# Mutations in a nanobody against a DUF7673 protein

Our target is a DUF7673 domain-containing protein from Comamonadaceae: MTAPTATEKTARTLGDPIEALVHFFILATTESHSGARVAARLLLGLYNGDRFEFDLTDLRLLDASNLRRALALLEFDARAQMEVHAWLNHIYSRSDFGMRFEHMAHKWDLKGKCRRAALDKVPTVRFGGYLVEATPCA

Our starting nanobody, numbered sequentially along its chain, is: QVQLVESGGGMVQPGGSLRLSCAASGFIFRFVHMSWVRRAPGKGPEWVSTISYDGGTTNYADSVKGRFTISRDNAKNTLYLQMNSLKPEDTALYYCAATDPDGNPVHWGQGTQVTVSS

The predicted pose of the binder on its target:
């Protein structure tokens, strides 16, 4: 196959950018490998590009599915309707995702770039550990 | 406002089966990891199972592995727990929970009672 058909071209369209945002946030906050680092740096760059630079060659470290996610998210954010943390607030019906991005910057040791006055103590436990300590309030 | 409403609990004999459901609203369900947590009489909460937002990854506590199956239907905003080969120690109030991306529960239901007795 030297040239894609019209159907193959359509099948290579970028995926759902909101899914990409959620996927990368989960990856960046729950994993510690190099792909998770790329996800975190990409999200922080979108969150505040003045404070957090993103090295475009880091995209080479992503597998094929995550590269497509990164491209979908970049295309989407280029015409931003809301900030990335505001989208996450909307998805989860929360208001604290700005703070969670600052925690992400702290987790990945982006010195001098996070707003330390806004940080709570970073939990060193429980990414992926679901909460058995949490009790539904009565 | 977020609501999680569990149903499908009841009384069953040991070795029996039940299927729990959790109807979700007030958040974008298809992007949220979901979990089942149970609380037996006189005990604290015990994590049972978690399913990723897209259904691609499932995890189970050792005590239920092989007997329980978590699933979700994102078109219906519904989480399920199929419970087979039930034992008296499975008796508990079962809650569904929405977990944030960090794995912490952020929304809870009121629970549905499962009672396994001969």
């Amino acid at each position: 196959m030297t040239a894609p058909t019209a159907t193959e071209k359509t099948a290579r369209t970028l995926g759902d950018p909101i899914e990409a945002l959620v996927h990368f946030f989960i990856l960046a906050t729950t994993e510690s490998h190099s792909g998770a680092r790329v996800a975190a740096r990409l999200l922080l760059g979108l969150y505040n590009g003045d404070r957090f630079e993103f090295d475009l060659t880091d995209l080479r470290l992503l597998d094929a599915s995550n590269l497509r996610r990164a491209l979908a998210l970049l295309e989407f954010d280029a015409r931003a309707q809301m900030e990335v943390h505001a989208w996450l607030n909307h998805i989860y019906s929360r208001s604290d995702f700005g703070m969670r991005f600052e925690h992400m910057a702290h987790k990945w040791d982006l010195k001098g770039k996070c707003r330390r006055a806004a940080l709570d103590k970073v939990p060193t436990v429980r990414f992926g550990g679901y909460l058995v300590e949490a009790t539904p309030c009565a | 406002q977020v609501q999680l409403v569990e149903s499908g609990g009841g009384m069953v004999q040991p070795g029996g089966s039940l299927r729990l459901s959790c109807a979700a609203s007030g958040f974008i369900f298809r992007f949220v990891h979901m979990s089942w947590v149970r609380r037996a009489p006189g005990k604290g909460p015990e994590w049972v199972s978690t399913i990723s937002y897209d259904g691609g990854t499932t995890n189970y506590a050792d005590s239920v592995k092989g007997r329980f199956t978590i699933s979700r239907d994102n078109a219906k905003n519904t989480l399920y727990l199929q419970m087979n080969s039930l034992k008296p120690e499975d008796t508990a109030l079962y809650y569904c929970a929405a977990t944030d991306p960090d794995g912490n529960p952020v929304h809870w239901g009121q629970g549905t009672q499962v009672t396994v007795s001969s």

Every structure and change in binding here is a computational prediction, not an experimental observation.

## Trial 1: F31P

We begin in CDR1 with F31P, which is predicted to bind about as tightly as the start, so the start remains the running best. The binder's F31 lies against target residues I18, E19, V22 and I91. Proline reaches only I91, but keeps the backbone hydrogen bond to the target's Y92. Minor contacts change elsewhere too, without clearly explaining why losing the aromatic ring costs so little.

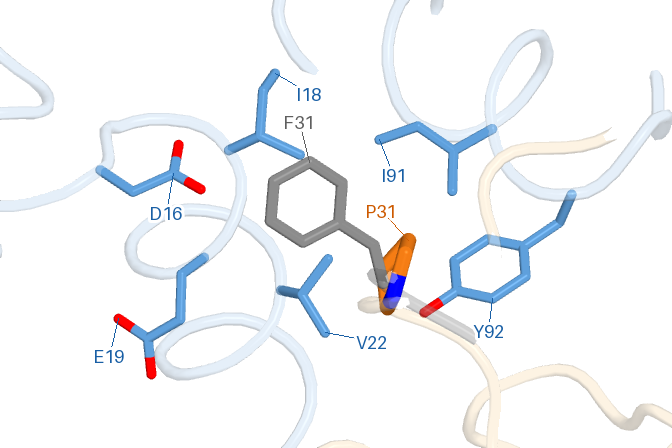
F31P, with the old side chain in gray, the new one in orange, and target residues including I18, V22, I91 and Y92 in blue. The close-ups each come from a single predicted structure, whose polar contacts are dashed; the text counts only contacts that most of the models share.

## Trial 2: D102E

With D102E in CDR3, the nanobody is predicted to bind far more tightly, and we have a new running best. Aspartate hydrogen-bonds to the target's T29 and forms a salt bridge with its R100. Glutamate keeps the bridge and trades the hydrogen bond for packing against F25 and T29. The charge is the same, so the extra methylene probably helps by reaching that helix surface.

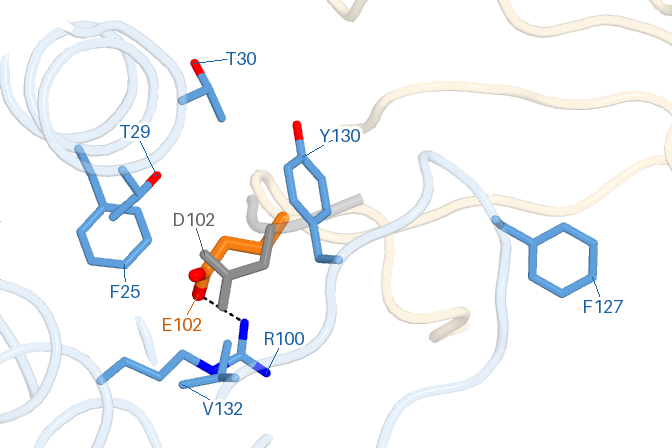
D102E, with target residues including F25, T29 and R100.

## Trial 3: Y53L

Now take Y53L in CDR2. This variant is predicted to bind much more weakly, so tyrosine stays. In the running best, Y53 hydrogen-bonds to the target's H23 and rests against its I26. The leucine variant cannot be placed reliably, so we can only infer that a shorter side chain, lacking both ring and hydroxyl, suits this partly polar patch poorly.

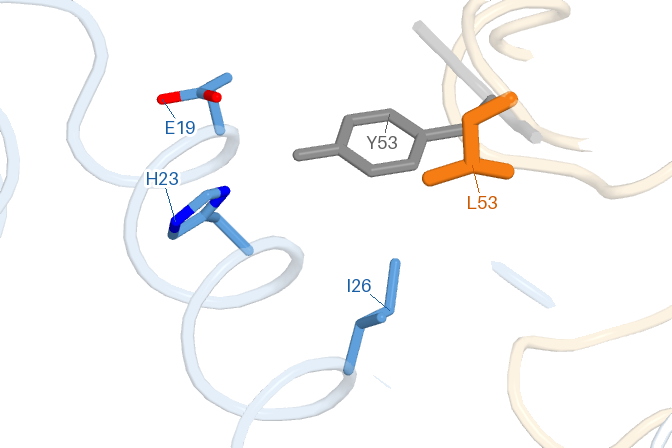
Y53L, with target residues E19, H23 and I26.

## Trial 4: D100Q

Back in CDR3, D100Q is predicted to bind more weakly, and we leave it behind. The binder's D100 forms salt bridges with target residues R94 and R100 and touches Y92 and F97. Neutral glutamine manages only a hydrogen bond to R100. The nanobody also shifts, gaining some contacts but losing others, including the bridge from its R30 to the target's D16, so charge may be only part of the story.

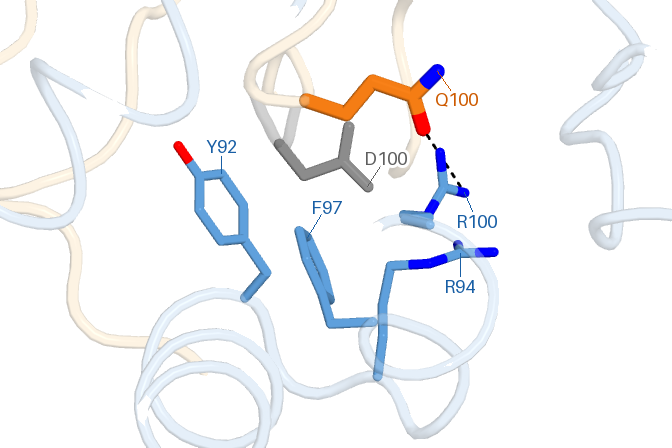
D100Q, with target residues Y92, R94, F97 and R100.

## Trial 5: F31Y

Next comes F31Y, which is predicted to bind far more tightly and joins D102E in the running best. The ring still covers target residues I18, E19, V22 and I91, and tyrosine adds packing and a hydrogen bond with D16. Its hydroxyl plausibly suits this acidic edge of a largely hydrophobic patch.

The pose moves as well. The binder's I28 now meets the target's I91, backbone to backbone, while the losses include position 31's backbone bond to target Y92 and binder R30's bridge to D16. The gain may reflect this whole rearrangement.

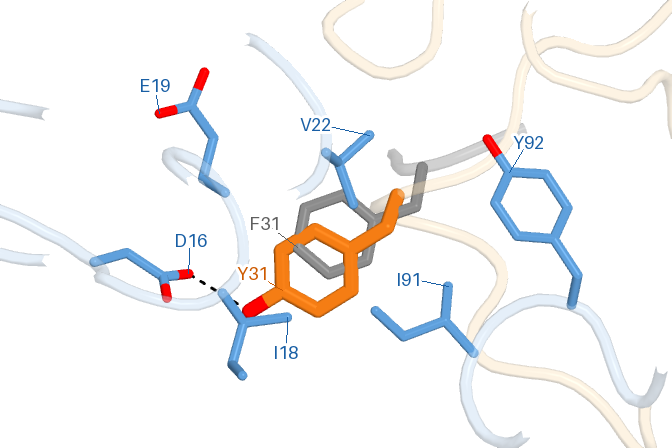
F31Y, with target residues D16, I18, E19, V22, I91 and Y92.

## Trial 6: G26A

What about G26A, in CDR1? It is predicted to bind much more weakly, and we keep glycine. G26 only grazes the target's S93, and alanine makes no lasting contact, yet the pose shifts and the binder's I28 lets go of the target's I91. Glycine may permit a loop shape or a close approach that even a methyl group disrupts.

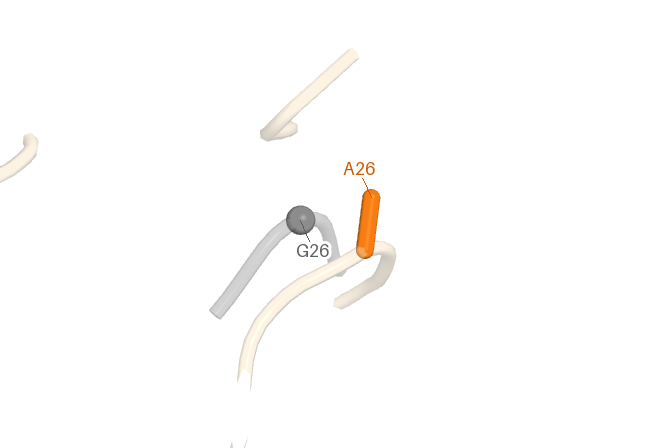
G26A, with the old binder laid onto the new pose and no target residue near enough to draw.

## Trial 7: H107S

The CDR3 mutation H107S gives a design predicted to bind more weakly, so the running best stands. Histidine hydrogen-bonds to the backbone of the target's Y92 and leans on S93. Serine holds neither contact, presumably because it is too short. The binder's Y31 picks up a backbone bond to Y92, apparently without making up the difference.

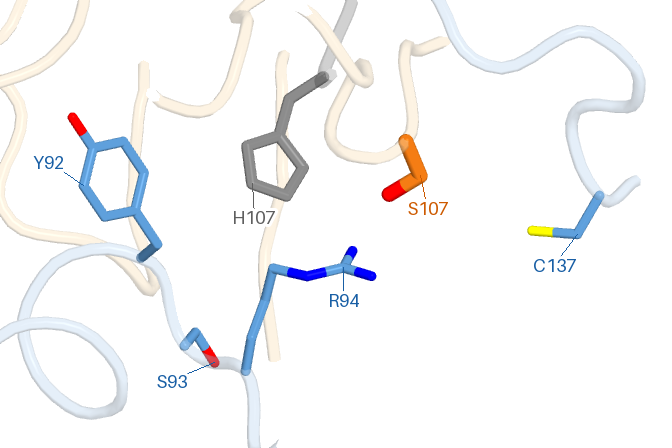
H107S, with target residues Y92, S93, R94 and C137.

## Trial 8: Y31G

With Y31G, the nanobody is predicted to bind far more weakly, and tyrosine is retained. Removing the side chain gives up the hydrogen bond to the target's D16 and the packing across D16, I18, E19, V22 and I91. Glycine offers just a backbone bond to Y92. The pose also shifts, breaking the binder's I28 backbone bond, which suggests that tyrosine helps seat the loop.

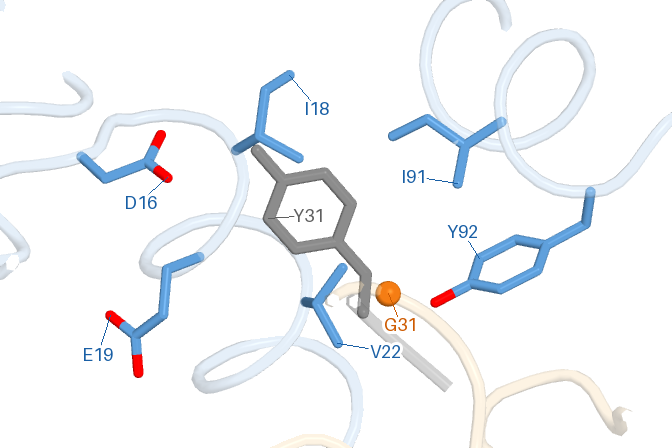
Y31G, with target residues D16, I18, E19, V22, I91 and Y92.

## Trial 9: P101V

We turn to P101V in CDR3, which is predicted to bind much more weakly and is dropped. Proline and valine both touch target residues F25, I26, Y92 and F97, so the contacts do not explain the result. One possibility is that proline's ring, which restricts the backbone, holds CDR3 in a shape that fits this hydrophobic cluster.

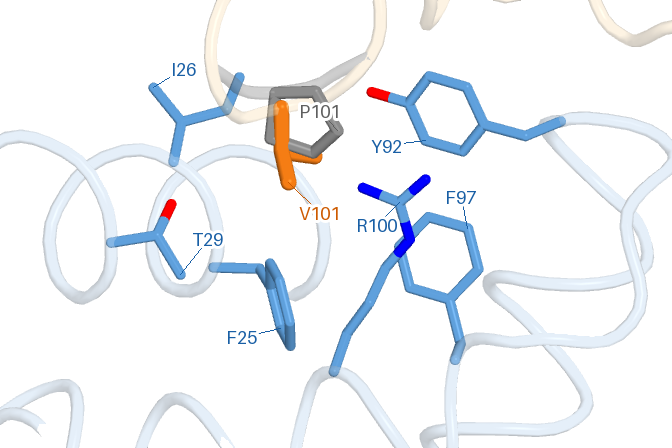
P101V, with target residues including F25, I26, Y92 and F97.

## Trial 10: T99L

Nearby in CDR3, T99L is predicted to bind more tightly, and we carry it forward with F31Y and D102E. Threonine and leucine each only brush the target's Y92, so no new contact accounts for the gain. The larger, more hydrophobic leucine might support the loop from within the nanobody, but that is conjecture.

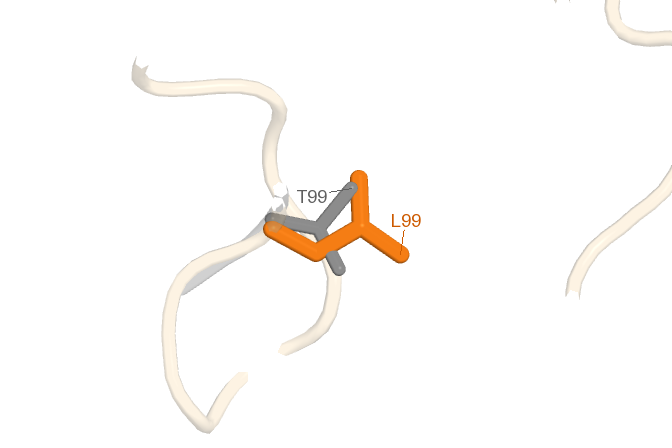
T99L, with no target residue near enough to draw.

## Trial 11: Y31H

Make the mutation Y31H, and the design is predicted to bind far more weakly, leaving the running best as it is. Tyrosine bonds to the target's D16 while covering I18, E19, V22 and I91. With histidine, the modelled complex is too uncertain to read. Its smaller, more polar ring probably cannot combine those jobs.

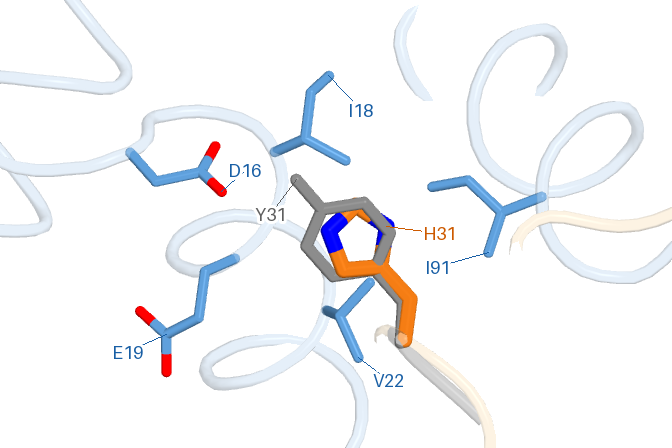
Y31H laid onto the earlier design's pose, with target residues D16, I18, E19, V22 and I91.

## Trial 12: P101A

The P101A variant is predicted to bind much more weakly, so proline stays. Alanine still touches the target's F25 and Y92 but no longer reaches I26 or F97. Lost packing may contribute, but remember that valine keeps those contacts and also fares badly. Together, these trials point to proline's particular shape and rigidity.

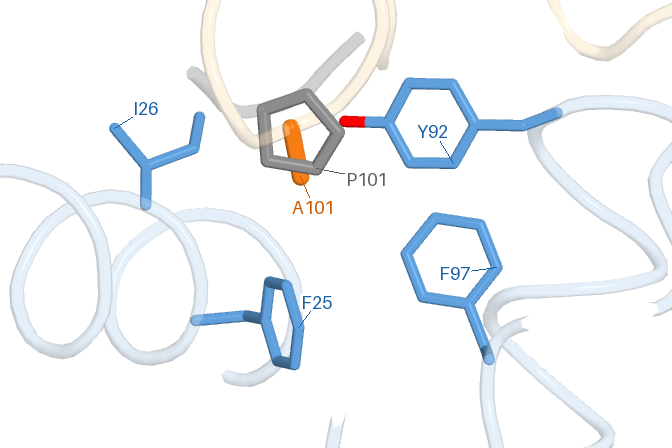
P101A, with the old binder laid onto the new pose and target residues F25, I26, Y92 and F97.

## Trial 13: E102Q

For E102Q, predicted binding is essentially unchanged, and the running best keeps glutamate. By this stage the binder's E102 lies against the target's T29 without its earlier bridge to R100. Glutamine makes the same contact despite a shifted pose. Set beside D102E, this suggests that length matters more here than charge.

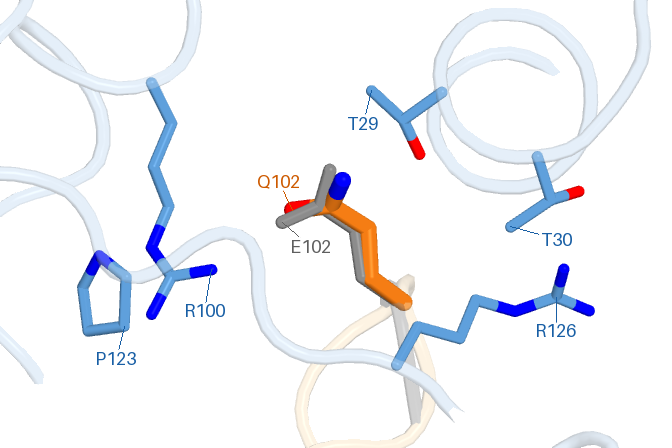
E102Q, with the old binder laid onto the new pose and target residues including T29, T30 and R100.

## Trial 14: D100S

Now consider D100S, which is predicted to bind about as tightly as the running best and is not adopted. Aspartate's salt bridge to the target's R100 disappears, and serine only skims Y92 and R100 in a shifted pose. The bridge therefore seems dispensable here. Glutamine's earlier penalty might reflect its bulk, although that trial starts from a different design.

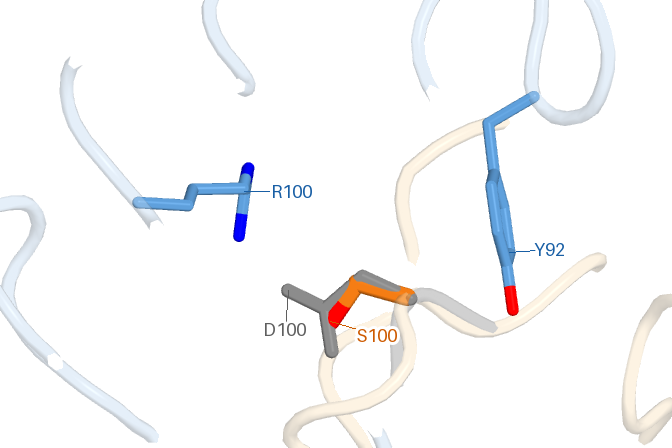
D100S, with the old binder laid onto the new pose and target residues Y92 and R100.

## Trial 15: I28S

In CDR1, I28S is predicted to bind more weakly, and we keep isoleucine. I28 nestles against the target's I91, and their backbones share a hydrogen bond. Serine loses both interactions, and as the pose shifts, the binder's G26 loses its backbone bond to the target's S93. The hydrophobic side chain probably holds this stretch of backbone where it can bond.

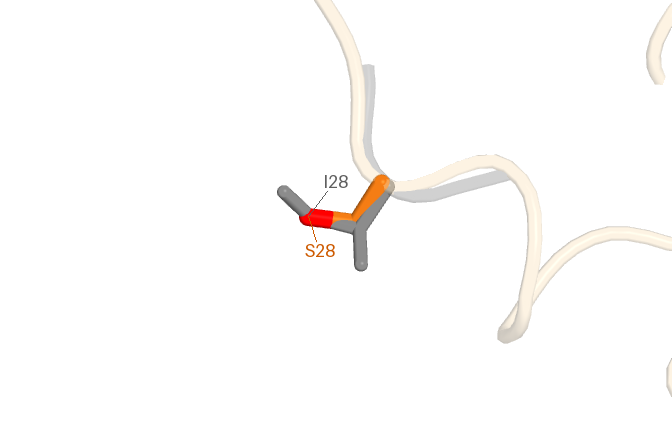
I28S, with the old binder laid onto the new pose and no target residue near enough to draw.

## F31Y, T99L and D102E together

The best design overall carries F31Y, T99L and D102E. It is predicted to bind far more tightly than the start, with a confidently modelled interface.

Its sequence is: QVQLVESGGGMVQPGGSLRLSCAASGFIFRYVHMSWVRRAPGKGPEWVSTISYDGGTTNYADSVKGRFTISRDNAKNTLYLQMNSLKPEDTALYYCAALDPEGNPVHWGQGTQVTVSS

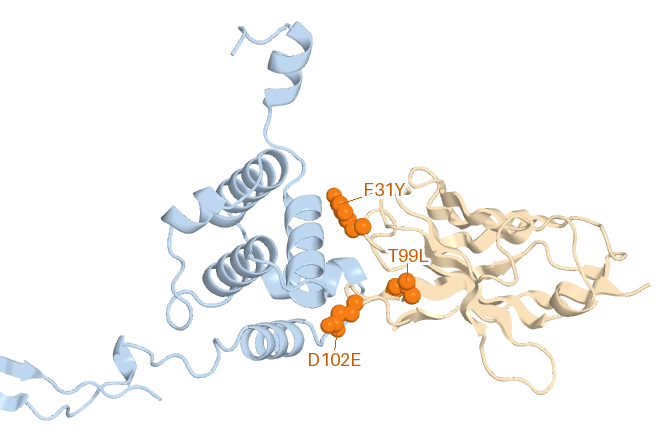
The whole final complex, with the target in pale blue, the binder in pale orange and the side chains changed by F31Y, T99L and D102E as orange spheres.

So what does this target want from a binder? In CDR1, the predictions favor tyrosine at 31, covering the target's I18, V22 and I91 while bonding to D16. They also favor glycine at 26 and hydrophobic isoleucine at 28, whose backbones bond to the target's S93 and I91, respectively. In CDR2, they favor tyrosine at 53, which ends up against the target's E19, V22 and I26.

In CDR3, they favor proline at 101 against the hydrophobic cluster, histidine at 107 reaching the target's Y92 backbone, and leucine over threonine at 99. Charge seems secondary in this loop: position 102 takes the longer glutamate or glutamine, and position 100 accepts aspartate or serine, though glutamine there is disfavored.

Above all, the predictions argue against glycine or histidine at binder position 31, alanine at 26, leucine at 53, and valine or alanine at 101. Shortening 28 or 107 to serine carries a smaller but clear predicted cost.